# Minibinder substitutions against an antibiotic biosynthesis monooxygenase

The target was an antibiotic biosynthesis monooxygenase from an Actinomycetes bacterium.

Target sequence: MSPPMIIIAGTISFDPAKREALETGFAAMQAETLQEAGCGSYEIYNSRTEAGTVLIFEKWESEEALAAHMVSPHMAAFGGVMGAIGITGIDINKYSGATEGPLR

Starting binder: MSRREIERAWREVARRGSPEFRREVERVIERIRRAPLPRLPLRYLEQAARNALAARDRAGEEFNLEMALLVLELFQR

Folding the sequences together gives this model.
Amino acid sequence: MSPPMIIIAGTISFDPAKREALETGFAAMQAETLQEAGCGSYEIYNSRTEAGTVLIFEKWESEEALAAHMVSPHMAAFGGVMGAIGITGIDINKYSGATEGPLR
Amino acid sequence: MSRREIERAWREVARRGSPEFRREVERVIERIRRAPLPRLPLRYLEQAARNALAARDRAGEEFNLEMALLVLELFQR
Repeated sequence: MSPPMIIIAGTISFDPAKREALETGFAAMQAETLQEAGCGSYEIYNSRTEAGTVLIFEKWESEEALAAHMVSPHMAAFGGVMGAIGITGIDINKYSGATEGPLR
Repeated sequence: MSRREIERAWREVARRGSPEFRREVERVIERIRRAPLPRLPLRYLEQAARNALAARDRAGEEFNLEMALLVLELFQR
């Protein structure tokens, strides 16, 4: 049985005035995360309609890789950034067992 | 690190906290105890405790407790 592809996806909400701080902290987080074993994708995207909302999208090769990420030093540092900004909402989900392939 | 050593680390984190935070930490400890061996990634729970001990404020301690809970959810069904 092949290991599951894990997708983490959802929204993070914050005061729009804090966008630059969020983006700066995320860039540092992303740079470290993309070097982790088992990280396939790690990115945020701005909502076109809600100024203080981003979609985060992540791909992980295994639950072990994801767990290592969750306790990494750069995750802890990013937690501090989110606390300083005052994140107002998080709605992030885990999707397991996906088979990745072209739409066609 | 052994299961007992991880529990000790989390109790050290809790010692600095409010009664409410201590209660939450005890929930983490209980879940570690109930997890079937060897499904629990003890190394990751140890690291979360170390991150919490190194935190400079209550918010950082709570963040790392949340990370430990997420790790537990990944490996428990």

All structures and binding outcomes described here were predicted computationally, not measured.

## Binder helices 1 and 2

The first mutant combined R4E and I29V, and its predicted binding was stronger than that of the starting binder. Neither position, in helices 1 and 2 respectively, held a steady target contact before or after. Elsewhere, binder F75 gained packing against target E64, while binder Y44 lost target V71. The benefit was presumably indirect and could not be assigned to either substitution. This mutant became the template, the design on which further mutants were built and against which they were judged.

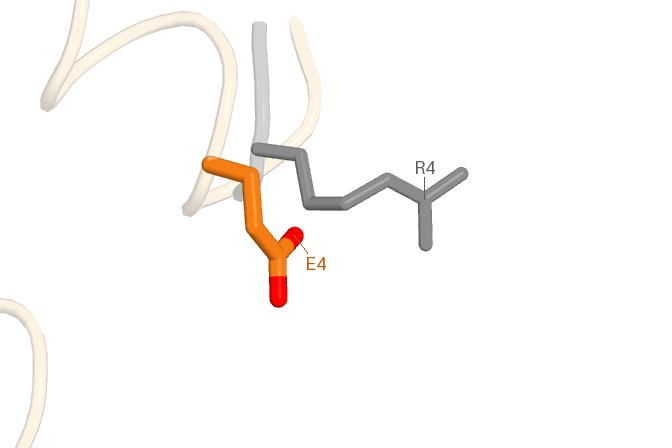
R4E, with no target residue near enough to draw; close-ups show old side chains in gray, new ones in orange and target residues in blue. Here and below, any dashes link polar atoms that lie close in one sampled model; the text goes by what most predictions agree on, which may be fewer bonds.

## Binder helices 3 and 4 along the target helices

F63Y with N64S, both in helix 4, was predicted to be deleterious. Binder F63 had rested on target M75, A76, G79 and M82; in a shifted pose, the tyrosine kept only M82 and added I90. Binder Y44 slid from target A67 and A68 to V71 and A76. The added hydroxyl may have suited the nonpolar patch less well, but N64S could also have contributed, although that position had no steady contact in either form.

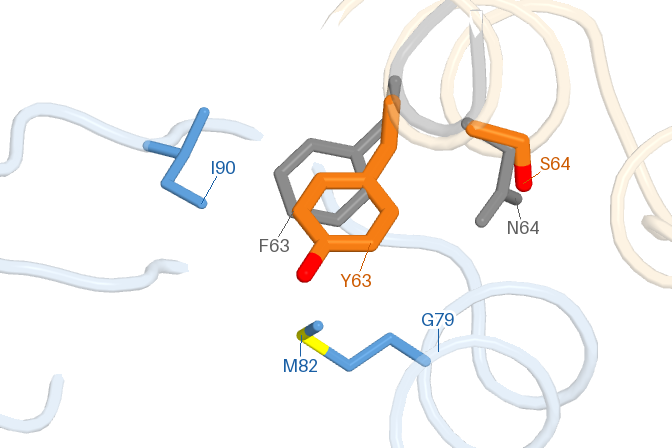
F63Y and N64S with target G79, M82 and I90, the old binder overlaid on the new pose.

Predicted binding was weaker with Q47L in helix 3 and F75Y in helix 4. The binder adopted a different pose, in which its residue 47 met target A76 instead of V71. Binder F75 had lain against target E63, E64 and A67, whereas the tyrosine packed against A67 and V71 and hydrogen-bonded to the A67 backbone. The new bond apparently did not make up for the arrangement that was lost.

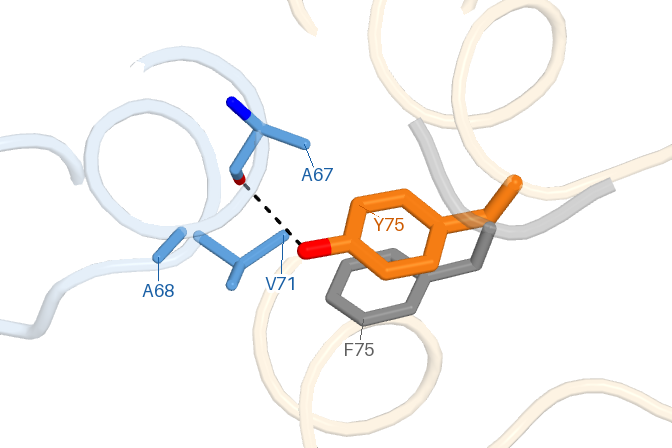
F75Y with target A67, A68 and V71, the old binder overlaid on the new pose.

Pairing F63Y with F75Y was predicted to be neutral, and the template was retained. In a shifted pose, binder Y63 touched target G79, M82 and I90, having left M75 and A76, and binder Y75 again bonded to the backbone of target A67. Since the two tyrosines were tolerated together, neither could be blamed alone for the preceding losses.

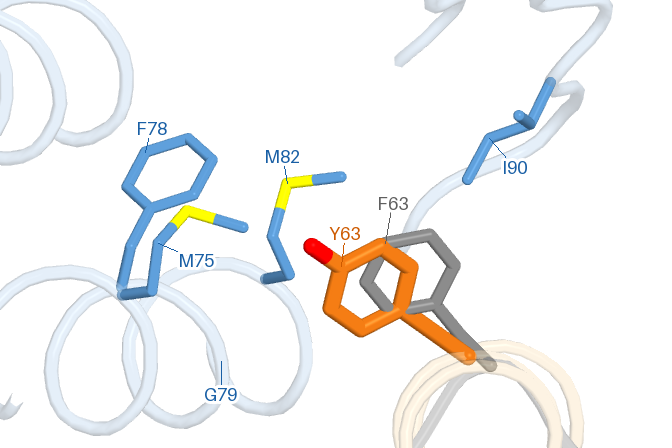
F63Y with target M75, F78, G79, M82 and I90, the old binder overlaid on the new pose.

The combination of Q47S and L70Y was computed to be unfavorable. Binder residue 70, in helix 4, stayed on target M70, but the pose changed, and the serine only grazed target A76 where the glutamine had packed against V71. Either the shorter reach of serine or the bulk of tyrosine could have upset the fit.

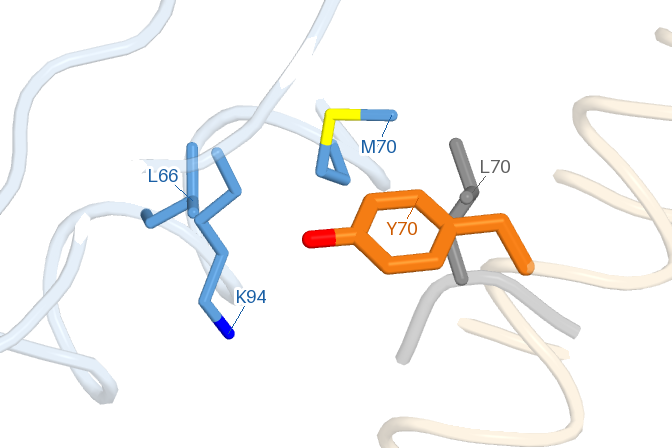
L70Y with target L66, M70 and K94.

## Binder helix 1

E7M alone gave weaker predicted binding. Neither glutamate nor methionine engaged the target steadily from this position, yet the pose shifted: binder Y44 moved from target A67 and A68 to V71 and A76, and binder Q47 from target V71 to A76. The contacts did not reveal why.

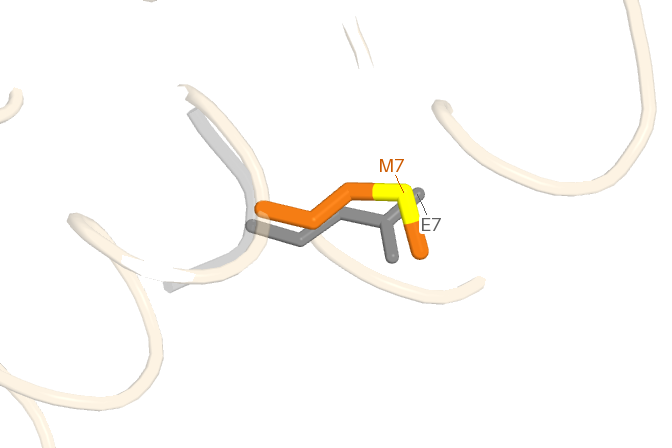
E7M, the old binder overlaid on the new pose, with no target residue near enough to draw.

## Around target M70, V71 and M75

Together, M67Q and L70E in helix 4 were predicted to be strongly deleterious. In the template, binder M67 had covered target M70 and M75, with binder L70 also on M70; the mutant could not be placed reliably on the target. Methionine side chains favor nonpolar neighbors, so introducing an amide and a charge probably removed central hydrophobic packing.

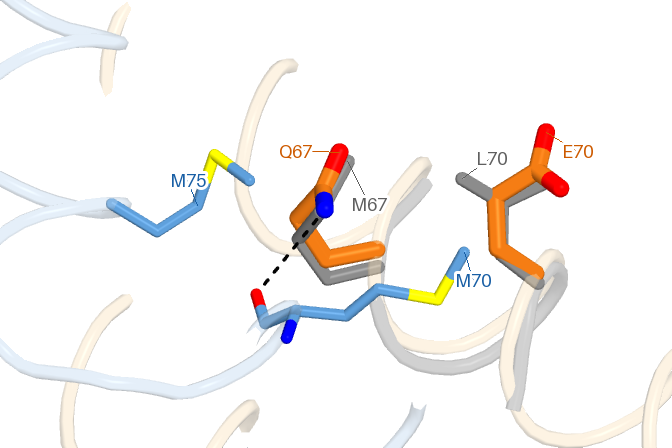
M67Q and L70E with target M70 and M75.

With N64K, predicted binding was much weaker, and no dependable pose emerged. Binder N64 had made no steady target contact, so no lost interaction explained the result. A long, charged side chain next to binder F63 may have been hard to accommodate.

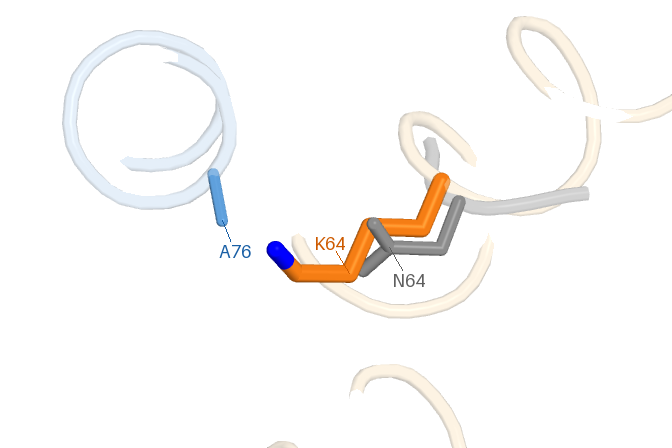
N64K with target A76, the mutant overlaid on the template's pose.

A48W in helix 3 plus V71T in helix 4 was computed to be highly unfavorable. Binder A48 had only brushed target V71, and the binder's own V71 had packed against target M70. The mutant's placement was uncertain. Tryptophan may have crowded the interface, or threonine may have put a hydroxyl on a nonpolar surface; the pair did not separate these possibilities.

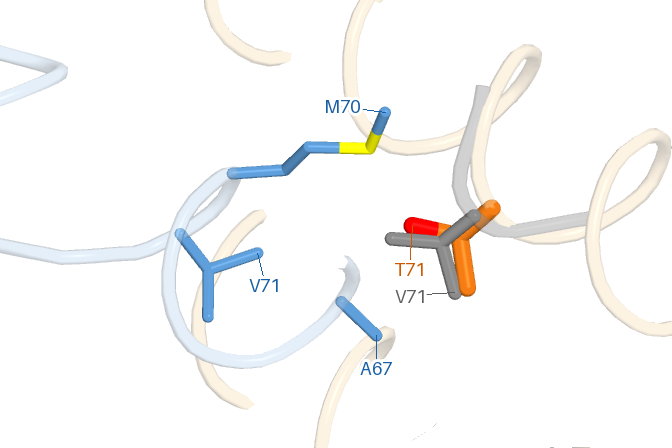
Binder V71T with target A67, M70 and V71, the mutant overlaid on the template's pose.

The single substitution L70I was predicted to be beneficial. Isoleucine packed against target M70 as leucine had, while binder V71 and L74 lost their contacts with that methionine. The gain therefore did not come from added contacts. Moving the branch closer to the backbone, with size and hydrophobicity unchanged, may have improved the local fit. L70I joined R4E and I29V in the template.

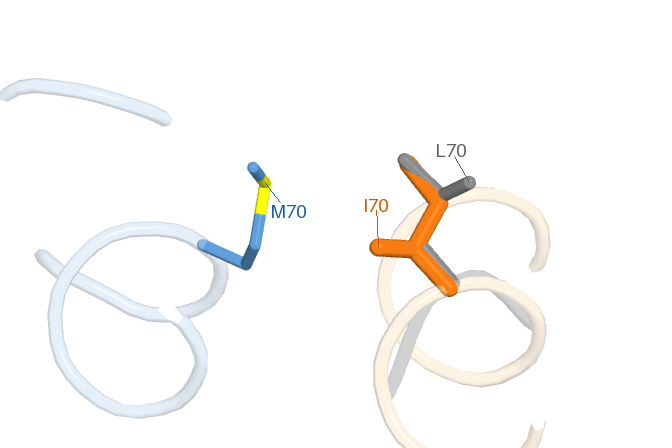
L70I with target M70.

A48G made predicted binding much weaker. The light touch of binder A48 on target V71 disappeared, the pose shifted, and binder F75 lost target E63. These changes seemed small for such a penalty, so the flexibility of glycine may also have loosened helix 3.

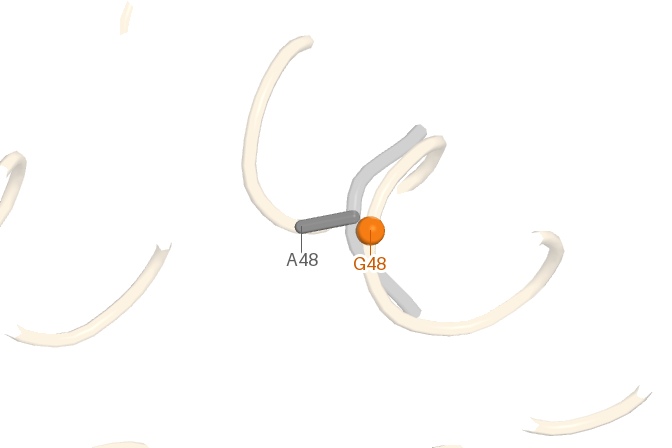
A48G, the old binder overlaid on the new pose, with no target residue near enough to draw.

The helix 3 mutant carrying Q47L and N51E was predicted to be severely deleterious, and its position on the target was unresolved. Both original residues had held target V71, binder Q47 by packing and binder N51 through a hydrogen bond to its backbone. If the asparagine was the donor in that bond, a charged glutamate could not have replaced it, though Q47L may have shared responsibility.

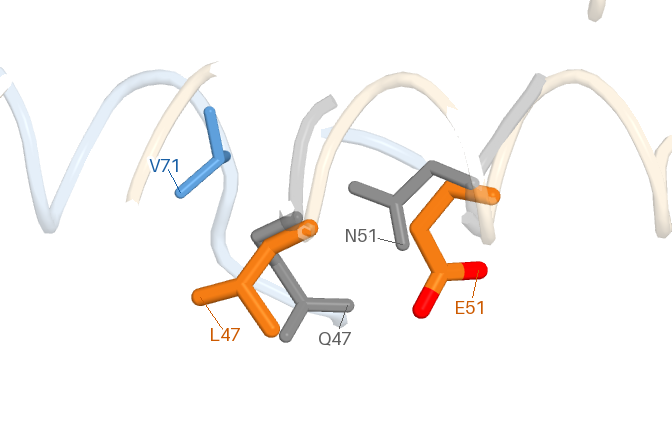
N51E and Q47L with target V71, the mutant overlaid on the template's pose.

## From target E63 to M82

For Y44W in helix 3 with I70F in helix 4, predicted binding was far weaker. The tryptophan kept the tyrosine's contacts with target A67 and A68 and added E64 and V71, while the phenylalanine reached target L66 as well as M70. Binder M67, however, lost target M75. The larger rings touched more of the target but may have prevented the helices from seating closely.

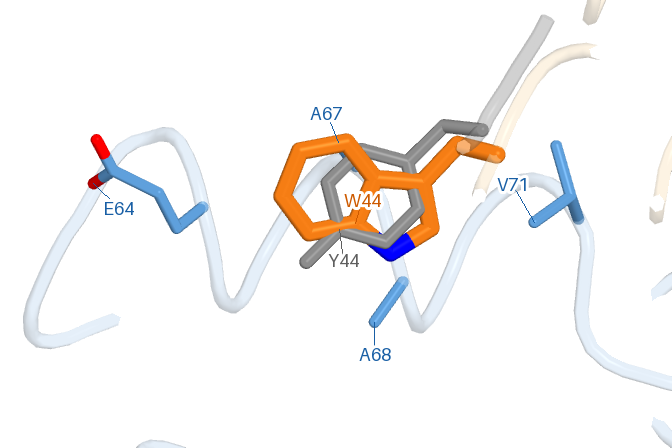
Y44W with target E64, A67, A68 and V71.

F63Q and L74R, both in helix 4, left predicted binding about unchanged and were not carried forward. Binder F63 had packed against target M75, G79 and M82, and binder L74 against target E63, L66, A67 and K94. In a different pose, the glutamine hydrogen-bonded to the backbone of target A17, R19, E20 and A21, and the arginine lay against target G80. The result thus reflected another interface and did not show that the original one tolerated polar residues.

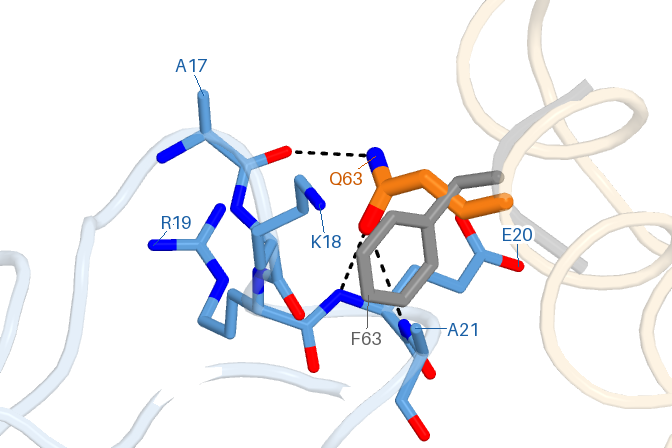
F63Q with target A17, K18, R19, E20 and A21, the old binder overlaid on the new pose.

On its own, Q47Y was computed to be very unfavorable. Binder residue 47 exchanged target V71 for A76 in a different pose, as it had in earlier leucine and serine mutants. This substitution isolated the position, suggesting that the slender, flexible glutamine fitted beside target V71 better than an aromatic ring.

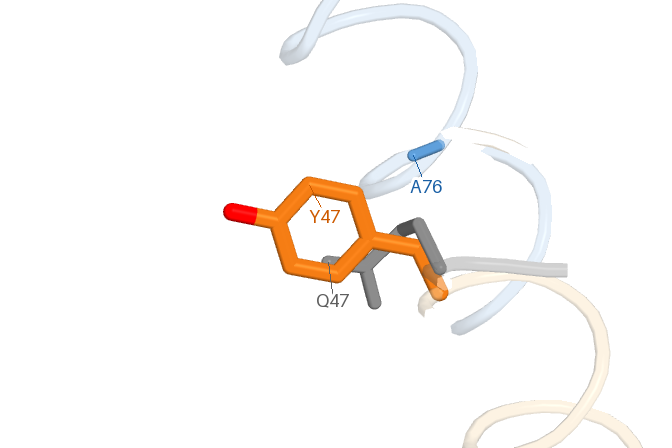
Q47Y with target A76, the old binder overlaid on the new pose.

## Binder helix 1 and the loop at residue 36

When E7M was combined with P36L, predicted binding was stronger, and both entered the template. Neither position had a steady target contact before or after, so the contacts offered no explanation. Replacing proline may have relaxed the loop ahead of helix 3. E7M alone had been computed to be unfavorable, but on a template without L70I, so P36L could not be given sole credit.

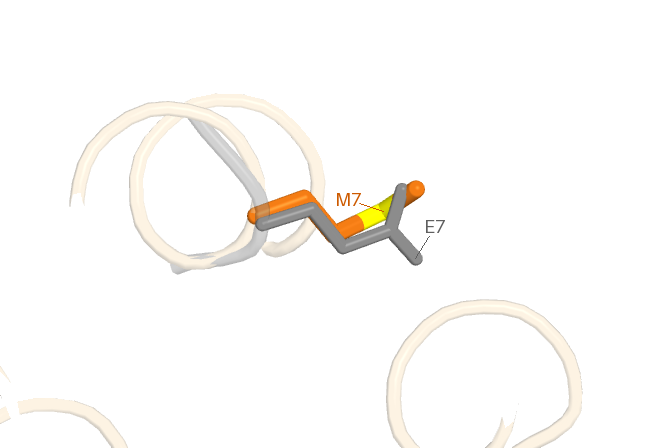
E7M, with no target residue near enough to draw.

## The whole interface

The best design carried R4E, E7M, I29V, P36L and L70I. Its predicted binding was much stronger than that of the starting binder, and its interface was modelled with confidence.

Final binder: MSREEIMRAWREVARRGSPEFRREVERVVERIRRALLPRLPLRYLEQAARNALAARDRAGEEFNLEMALIVLELFQR

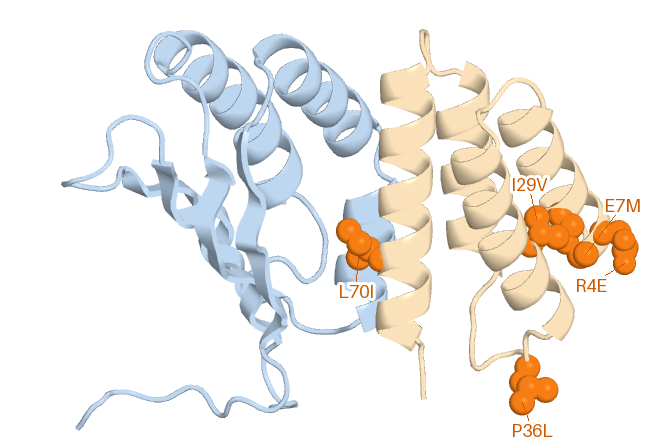
The final complex, with the target in pale blue, the binder in pale orange and side chains that differ from the start as orange spheres.

The predictions favored a nonpolar face on binder helix 4, laid across the target's methionines. Binder F63 covered target M75, G79 and M82, and binder M67 bridged target M70 and M75. At binder position 70, facing target M70, isoleucine was preferred to leucine. Further along, binder V71, L74 and F75 gathered around target A67, with the leucine also reaching target E63, L66 and K94 and the phenylalanine target E63 and E64. Tyrosines at binder positions 63 and 75 were tolerated as a pair, without predicted gain.

On binder helix 3, the predictions favored Y44 over target A67 and A68, a small alanine at binder position 48, and two amides at target V71: binder Q47 for packing and N51 for the backbone hydrogen bond.

They disfavored mutants with polar residues at binder positions 67 and 70, larger rings at 44, 47, 48 or 70, glycine at 48, glutamate at 51 or lysine at 64, although only Q47Y, A48G and N64K among these were tested alone. Overall, predicted binding improved when the interface chemistry was preserved, through one conservative substitution within it and others away from the target.